The target is an ASCH domain-containing protein from Nonomuraea cavernae.

Target sequence: MELGTPGEMRRELTDLTLSGAKQATAGLLELDYHAENEALEHIGERLAVVDDSGARVAVVEVVGIRLVPFAGVPWEFALAEGEGYRSIEHWREVHRRFWAAEGCQIDDSSTVVCLWYRLVSL

Starting binder sequence: QIDGNFTLKVGDKEYEVEKIEDGYFSVKDVEAQGKVIQIVPPIKKNPPKYTLLINIDGEEPQSVQSNDLDEILEAAKKVLQ

The predicted pose of the binder on its target:
């Protein structure tokens, strides 16, 4: 599992996961699963968290998965991401910009994969 | 394979299942019961696995995987009982 984009963002999101403050991450069904030919995670699956060098820095366990339209992402999920979102509207603004920078124009009906996890080991 | 919305019959009750995207479904009108129940098609072709995602308020989330869609539908009906 590679969090965010390489560099400062990945380091910050990885540190939040290591501290236990970040317990969730958002994926875009089309960008992160279909385009990558990646299977959906399953409950109980263990994922290596990797840094920019490809080194494993932590292991997390998947504890929840939901598919929601972008406009329907719940505030409790945004809080679980541990990234300091002020509101669900702030979460949407940030993610719209993030995915646009990745080359993906999304709308309110775009399918978001909400993934909850817990830290298992370093 | 299911191309559009369909109905699950559970005893005397009927639940509408709404298509989210091709092969992706969510059971309608159960959120007031604290339930979010979703069907995910195989993304990888080998092995092809369907996933049932089960979210119930007050319970740990669960997933059930099977290469047989009928088993997934029966599991969904059991959750809806």
């Amino acid at each position: 599992m590679e969090l965010g984009t390489p560099g400062e963002m990945r380091r910050e999101l990885t540190d939040l996961t290591l501290s236990g403050a970040k317990q969730a991450t958002a994926g875009l069904l089309e960008l992160d699963y279909h385009a990558e030919n990646e299977a959906l995670e399953h409950i109980g699956e263990r994922l290596a968290v990797v840094d920019d060098s490809g080194a494993r820095v932590a292991v997390v366990e998947v504890v929840g998965i939901r598919l929601v339209p972008f406009a329907g992402v719940p505030w409790e999920f945004a809080l679980a991401e541990g990234e300091g979102y002020r509101s669900i509207e702030h979460w949407r603004e940030v993610h719209r910009r993030f995915w646009a920078a990745e080359g993906c124009q999304i709308d309110d009906s775009s399918t978001v994969v909400c993934l909850w996890y817990r830290l298992v080991s370093l | 394979q299911i191309d559009g919305n369909f109905t699950l019959k559970v005893g005397d009750k009927e639940y509408e299942v709404e298509k989210i995207e091709d092969g992706y479904f969510s059971v309608k009108d159960v959120e007031a019961q604290g339930k979010v129940i979703q069907i995910v098609p195989p993304i990888k072709k080998n092995p092809p696995k369907y996933t049932l995602l089960i979210n119930i308020d007050g319970e740990e989330p669960q997933s059930v995987q099977s290469n047989d869609l009928d088993e997934i539908l029966e599991a969904a009906k059991k959750v809806l009982q």

All structures and binding outcomes here are computed predictions, untested by experiment.

## Variant 1: Val40→Trp

The starting design is the first parent. Its Val40, in strand 4, rests against target Leu40 and Leu67. With Val40→Trp, the interaction is predicted to suffer severely. No reliable binding pose emerges, probably because the indole is too large for the space between the leucines.

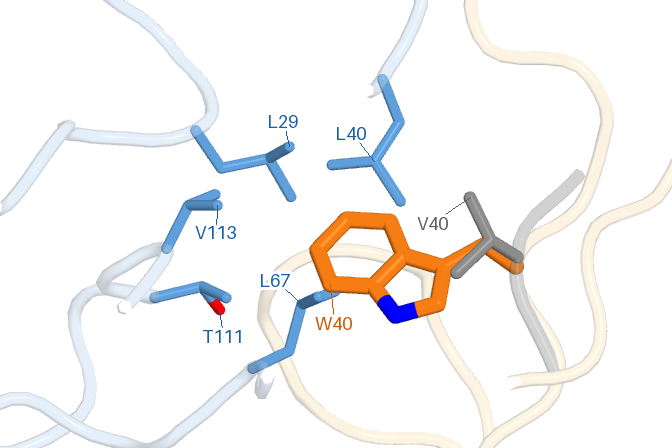
Val40→Trp overlaid on the parent's pose, with the old side chain gray, the new one orange and target residues, including Leu40 and Leu67, blue. Here and below, any dashes link polar atoms that lie close in one sampled model; the description keeps to bonds found in a majority of the models.

## Variant 2: Glu21→Lys and Leu53→Ala

Binder Glu21, in a loop, hydrogen-bonds to target Thr111, while Leu53 in strand 5 contacts target Leu40 and Ile65. In the double variant, the predicted interaction is greatly weakened. The complex has no dependable pose. Lost hydrophobic contact at position 53 is a plausible cause, but the charge reversal may also contribute.

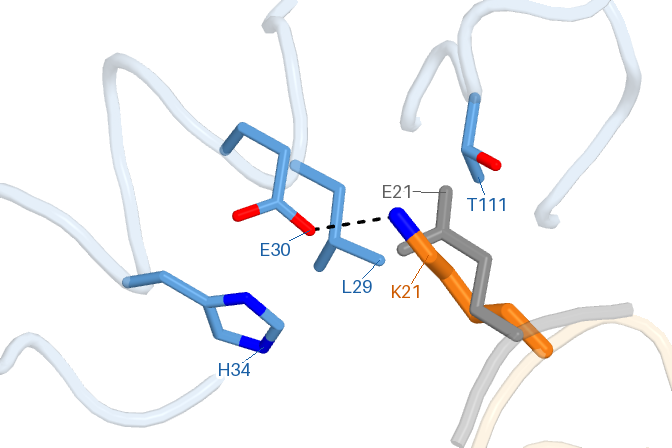
Glu21→Lys near target Leu29, Glu30, His34 and Thr111.

## Variant 3: Ile43→Leu and Lys44→Arg

Binder loop residue Ile43 touches target His34, Glu38 and Ala39, and the adjacent Lys44 touches Ala39. The model indicates that the pair of mutations weakens the interface. Leu43 keeps only Ala39, and Arg44 hydrogen-bonds to the backbone of target Asn37. Binder Ser63 also loses its hydrogen bond to the backbone of target Ile43. These losses may outweigh the gains, though neither mutation can be singled out.

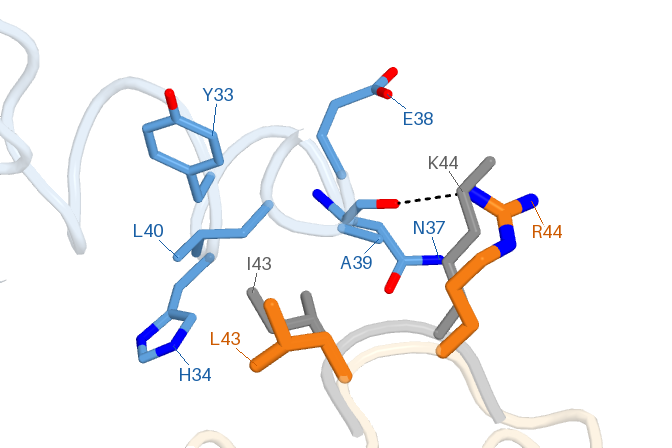
Ile43→Leu and Lys44→Arg beside target His34, Asn37, Glu38 and Ala39.

## Variant 4: Gln38→Glu

Binder Gln38, in strand 4, lies against target Leu67 and hydrogen-bonds to its backbone. For predicted binding, Gln38→Glu is harmful. The glutamate forms a salt bridge with target Arg66 but gives up both interactions with Leu67. Unlike an amide, a carboxylate cannot donate a hydrogen bond, which may explain the loss.

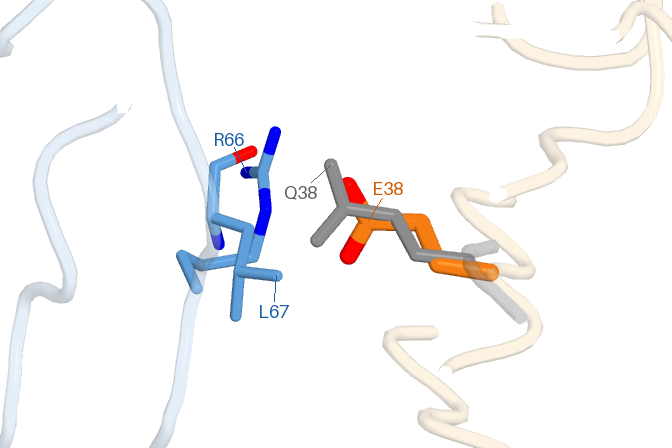
Gln38→Glu beside target Arg66 and Leu67.

## Variant 5: Leu53→Glu

Here binder Leu53, which contacts target Leu40 and Ile65, is mutated alone. Under Leu53→Glu, modelled binding is far worse. No credible pose is found, likely because pressing a carboxylate against these nonpolar residues strips it of water without compensation.

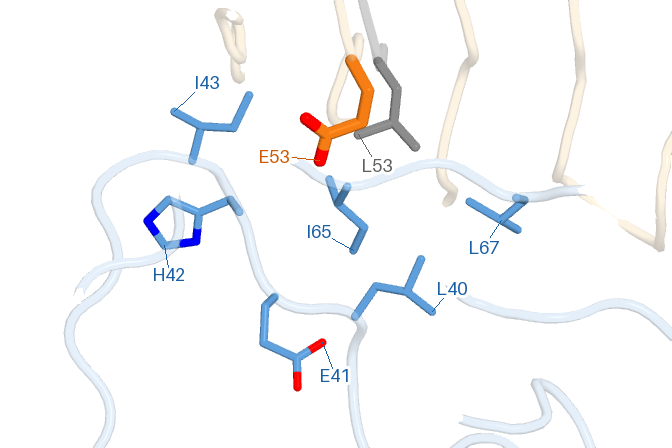
Leu53→Glu among target residues including Leu40, Ile65 and Leu67.

## Variant 6: Glu21→Gln

This mutation neutralizes binder Glu21, the hydrogen-bond partner of target Thr111. Taken alone, the variant may well bind much more tightly than the parent, according to the prediction. Gln21 keeps the Thr111 bond and adds one to target Glu30, suggesting that an amide suits this acidic neighbor better than a carboxylate does. Binder Thr51 now reaches target Leu40, and binder Ile43 trades target Ala39 for Tyr33. This variant becomes the parent.

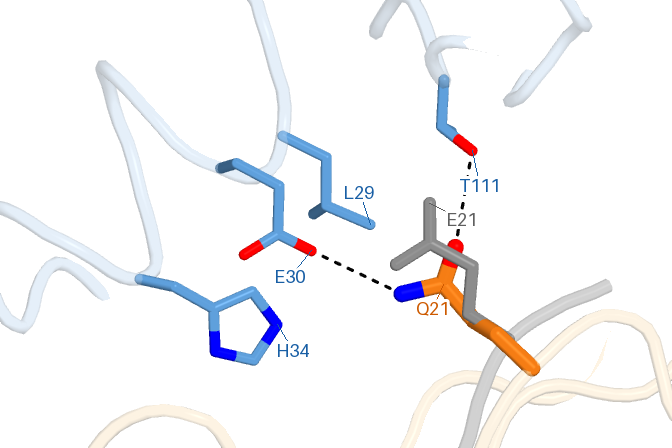
Glu21→Gln near target Glu30 and Thr111.

## Variant 7: Asn55→Arg

Binder Asn55, in strand 5, hydrogen-bonds to the backbone of target Ile65 and leans on Arg66. The interaction between the target and the Asn55→Arg variant is expected to suffer heavily. Arg55 loses both contacts and only grazes target Trp116, while binder Thr51 and Gln65 lose their packing against target Leu40 and His42, respectively. Although binder Glu31 gains a salt bridge to Arg66, a long cation probably fits poorly beside that arginine.

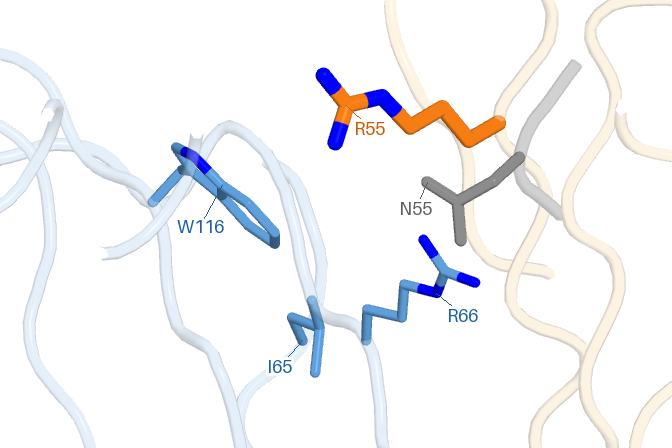
Asn55→Arg with target Ile65, Arg66 and Trp116.

## Variant 8: Leu53→Lys

Leu53→Lys puts a positive charge where the binder meets target Leu40 and Ile65. In this variant, the computed interaction is sharply weakened. As with glutamate, no trustworthy pose results, so the site appears to need a hydrophobic side chain and to reject either charge.

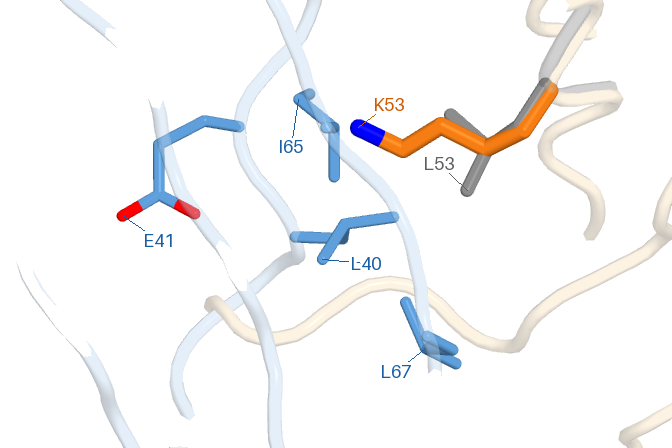
Leu53→Lys overlaid on the parent's pose, near target Leu40, Ile65 and Leu67.

## Variant 9: Asp22→Gly and Asn55→Asp

Binder loop residue Asp22 has no stable target contact, whereas Asn55 engages the target's Ile65 backbone and Arg66. The model indicates that these mutations together strengthen the interface. Asp55 replaces the asparagine's contacts with a salt bridge to Arg66, and Gly22 brushes target Leu29 and Thr111.

Binder Gln21 exchanges its earlier hydrogen bonds for a backbone-mediated one to Thr111. Binder Tyr24 leaves Leu29, packs against Thr111 and hydrogen-bonds to the backbone of target Leu67. Charge pairing and a reseated loop could each contribute, and both mutations pass into the new parent.

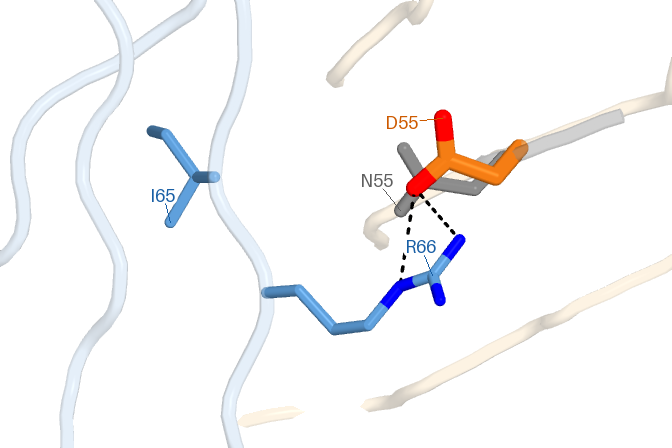
Asn55→Asp beside target Ile65 and Arg66.

## Variant 10: Asn5→Asp

Binder Asn5 sits in a loop with no lasting target contact. For predicted binding, Asn5→Asp is inconsequential. Binder Lys44 picks up a contact with target Asn37, but Asp5 stays clear of the interface, which probably explains the indifference. The parent is retained.

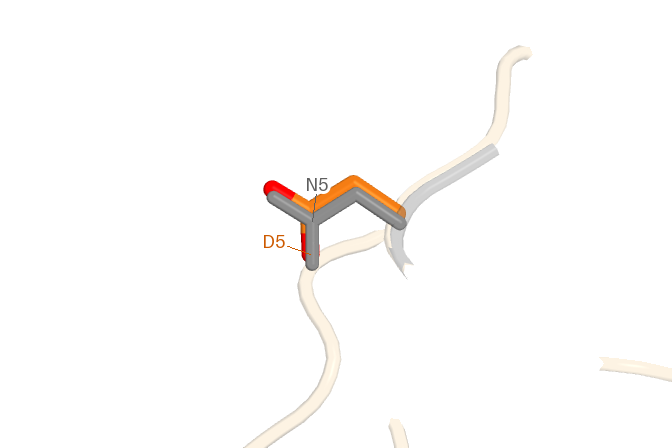
Asn5→Asp, with no target residue near enough to draw.

## Variant 11: Gly22→Lys

Binder Gly22 lightly touches target Leu29 and Thr111. Under Gly22→Lys, predicted binding is much worse. Lys22 finds no steady partner, and its neighbors largely revert: Gln21 returns to target Glu30 and Tyr24 to Leu29, abandoning their contacts with Thr111 and the Leu67 backbone. Since aspartate gave a similar arrangement, glycine's small size or backbone freedom probably lets the loop settle against Thr111.

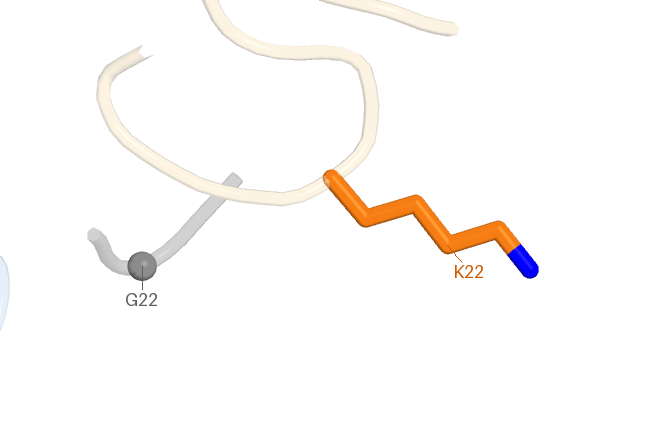
Gly22→Lys, with the parent overlaid on the variant's pose and no target residue within drawing range.

## Variant 12: Asn46→Asp and Glu60→Pro

Neither of these binder loop residues contacts the target consistently. The double variant is predicted to bind about as tightly as the parent. Asp46 and Pro60 likewise make no steady contact, and binder Lys44 again touches target Asn37. Both positions seem peripheral, and neither mutation is kept.

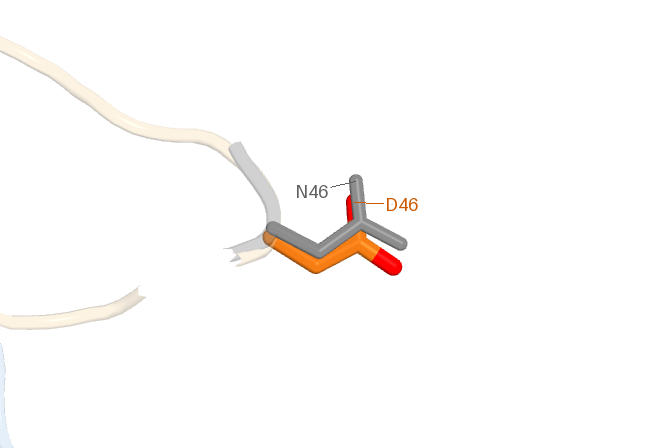
Asn46→Asp, shown with no target residue close by.

## Variant 13: Thr51→Leu

Binder Thr51, in strand 5, touches target Leu40. The modelled interaction between the target and the Thr51→Leu variant is essentially unaffected. Leucine reaches both Leu40 and target His42, while binder Gln65 moves its hydrogen bond from the Leu40 backbone to His42. The added packing may be offset by that exchange, and the parent stays.

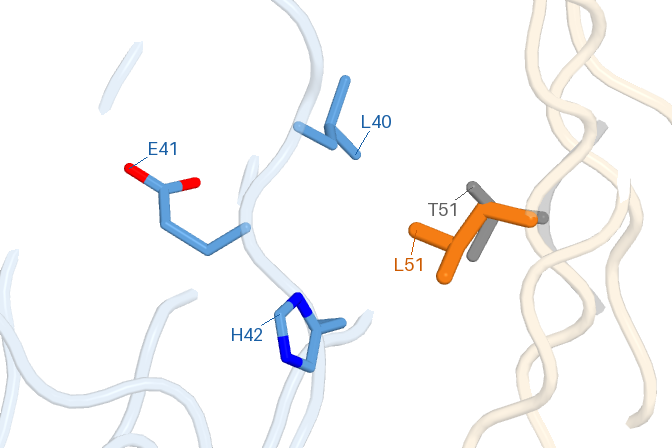
Thr51→Leu next to target Leu40, Glu41 and His42.

## Variant 14: Tyr24→Asn and Val36→Asp

Binder Tyr24, in strand 3, covers target Leu67 and Thr111 and hydrogen-bonds to the Leu67 backbone. Val36, in strand 4, rests on target Arg66. In the double variant, the predicted interaction is severely weakened. Asn24 retains only the packing against Leu67, while Asp36 keeps its Arg66 contact and adds a salt bridge. Losing the tyrosine's broad ring and reach is the likelier cause, although this variant does not isolate it.

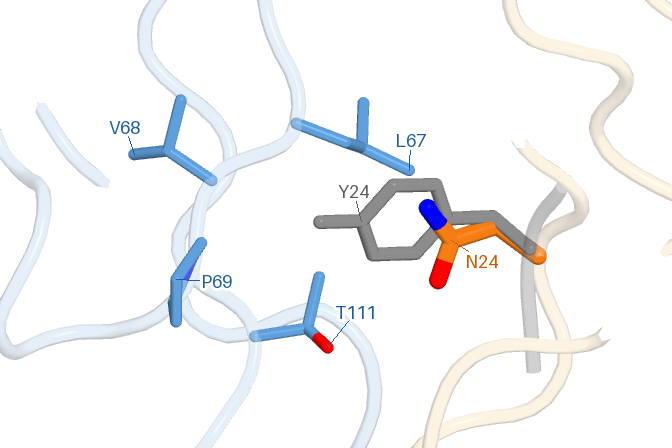
Tyr24→Asn near target Leu67, Val68, Pro69 and Thr111.

## Variant 15: Gln38→Trp and Ser63→Ile

Binder Gln38 touches target Leu67, and Ser63 in strand 6 touches target Ile43, each hydrogen-bonding to its partner's backbone. The model indicates that the two mutations greatly weaken the interface. No convincing pose remains. Both put hydrophobic bulk in place of a polar group, and either could be responsible.

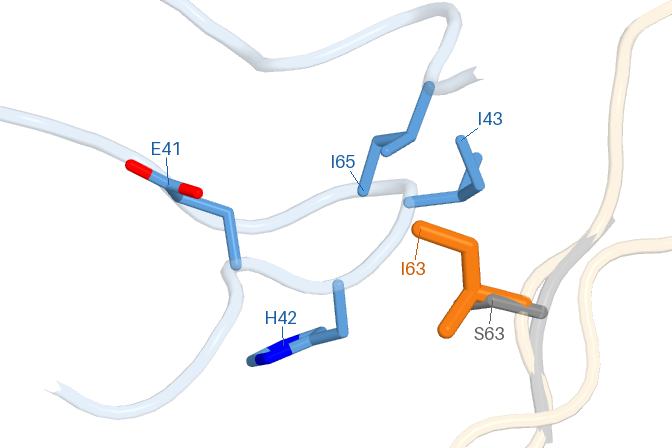
Ser63→Ile overlaid on the parent's pose, near target His42, Ile43 and Ile65.

## Variant 16: Ser63→Trp

Binder Ser63, with its packing and backbone bond to target Ile43, is now mutated alone. For predicted binding, Ser63→Trp is very harmful. Trp63 lies against target His42 and Ile43 but lacks the hydrogen bond, and binder Thr51 and Gln65 lose their contacts with target Leu40. The large ring probably pushes this edge of the binder's sheet away.

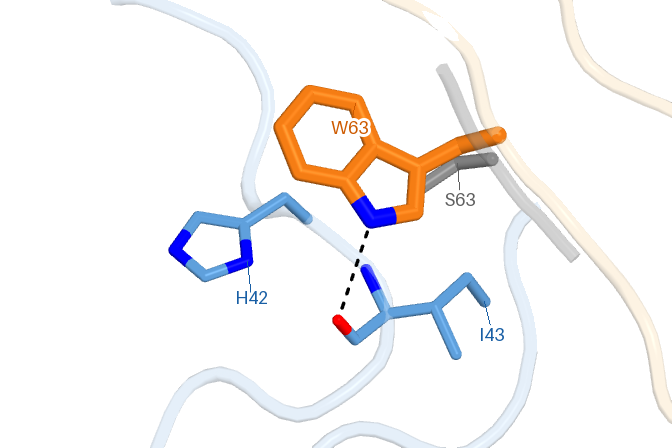
Ser63→Trp against target His42 and Ile43.

## Variant 17: Val36→Asp and Ile43→Leu

In the parent, Val36 rests on target Arg66, and Ile43 on target Tyr33 and His34. Under these two mutations, computed binding is about the same. Asp36 adds a salt bridge and a backbone hydrogen bond to Arg66. Leu43 extends its contacts to target Leu29 and Leu40, and the backbone bond to target Thr111 shifts from binder Gln21 to Gly22.

The contacts do not explain why these additions bring no gain. Tolerance of Asp36 here does support the loss of Tyr24 as the main problem in variant 14. Neither mutation is kept.

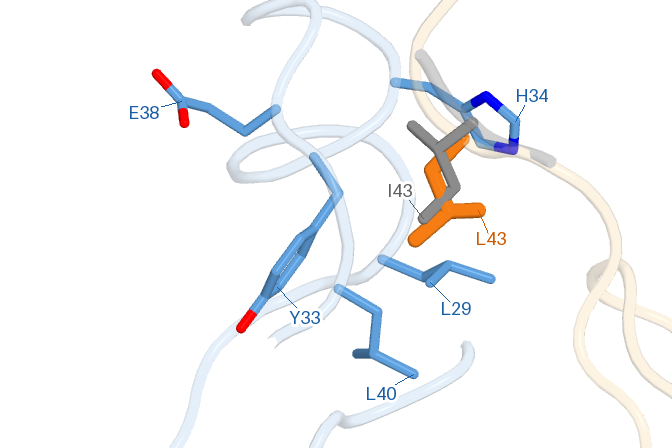
Ile43→Leu among target Leu29, Tyr33, His34, Glu38 and Leu40.

## The final design and the target's preferences

The best design is variant 9, which carries Glu21→Gln, Asp22→Gly and Asn55→Asp. Its interface is modelled with confidence, and its predicted binding is far better than that of the starting design.

Final binder sequence: QIDGNFTLKVGDKEYEVEKIQGGYFSVKDVEAQGKVIQIVPPIKKNPPKYTLLIDIDGEEPQSVQSNDLDEILEAAKKVLQ

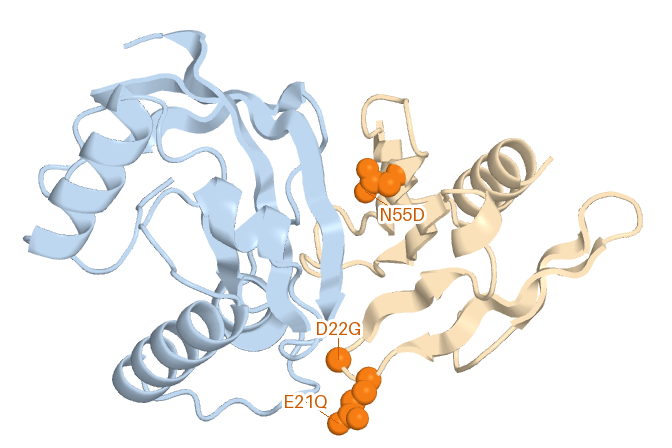
The final complex, with the target pale blue, the binder pale orange and the mutated side chains as orange spheres.

The predictions favor moderately sized hydrophobic residues, binder Val40 and Leu53, against the patch formed by target Leu40, Ile65 and Leu67. Around it, they favor side chains able to hydrogen-bond to the target's backbone: binder Tyr24 and Gln38 at Leu67, and a small, polar Ser63 at target Ile43. Neutral Gln21 followed by Gly22 suits the surface near target Glu30 and Thr111, and Asp55 complements target Arg66. Binder position 43 appears to accept isoleucine or, in some contexts, leucine, while positions 5, 46, 51 and 60 tolerate the changes tried.

The predictions disfavor tryptophan at binder positions 40 and 63, either charge at 53, lysine at 22 and arginine at 55. They also argue against trading the hydrogen bond of Gln38 or the ring of Tyr24 for another salt bridge to target Arg66.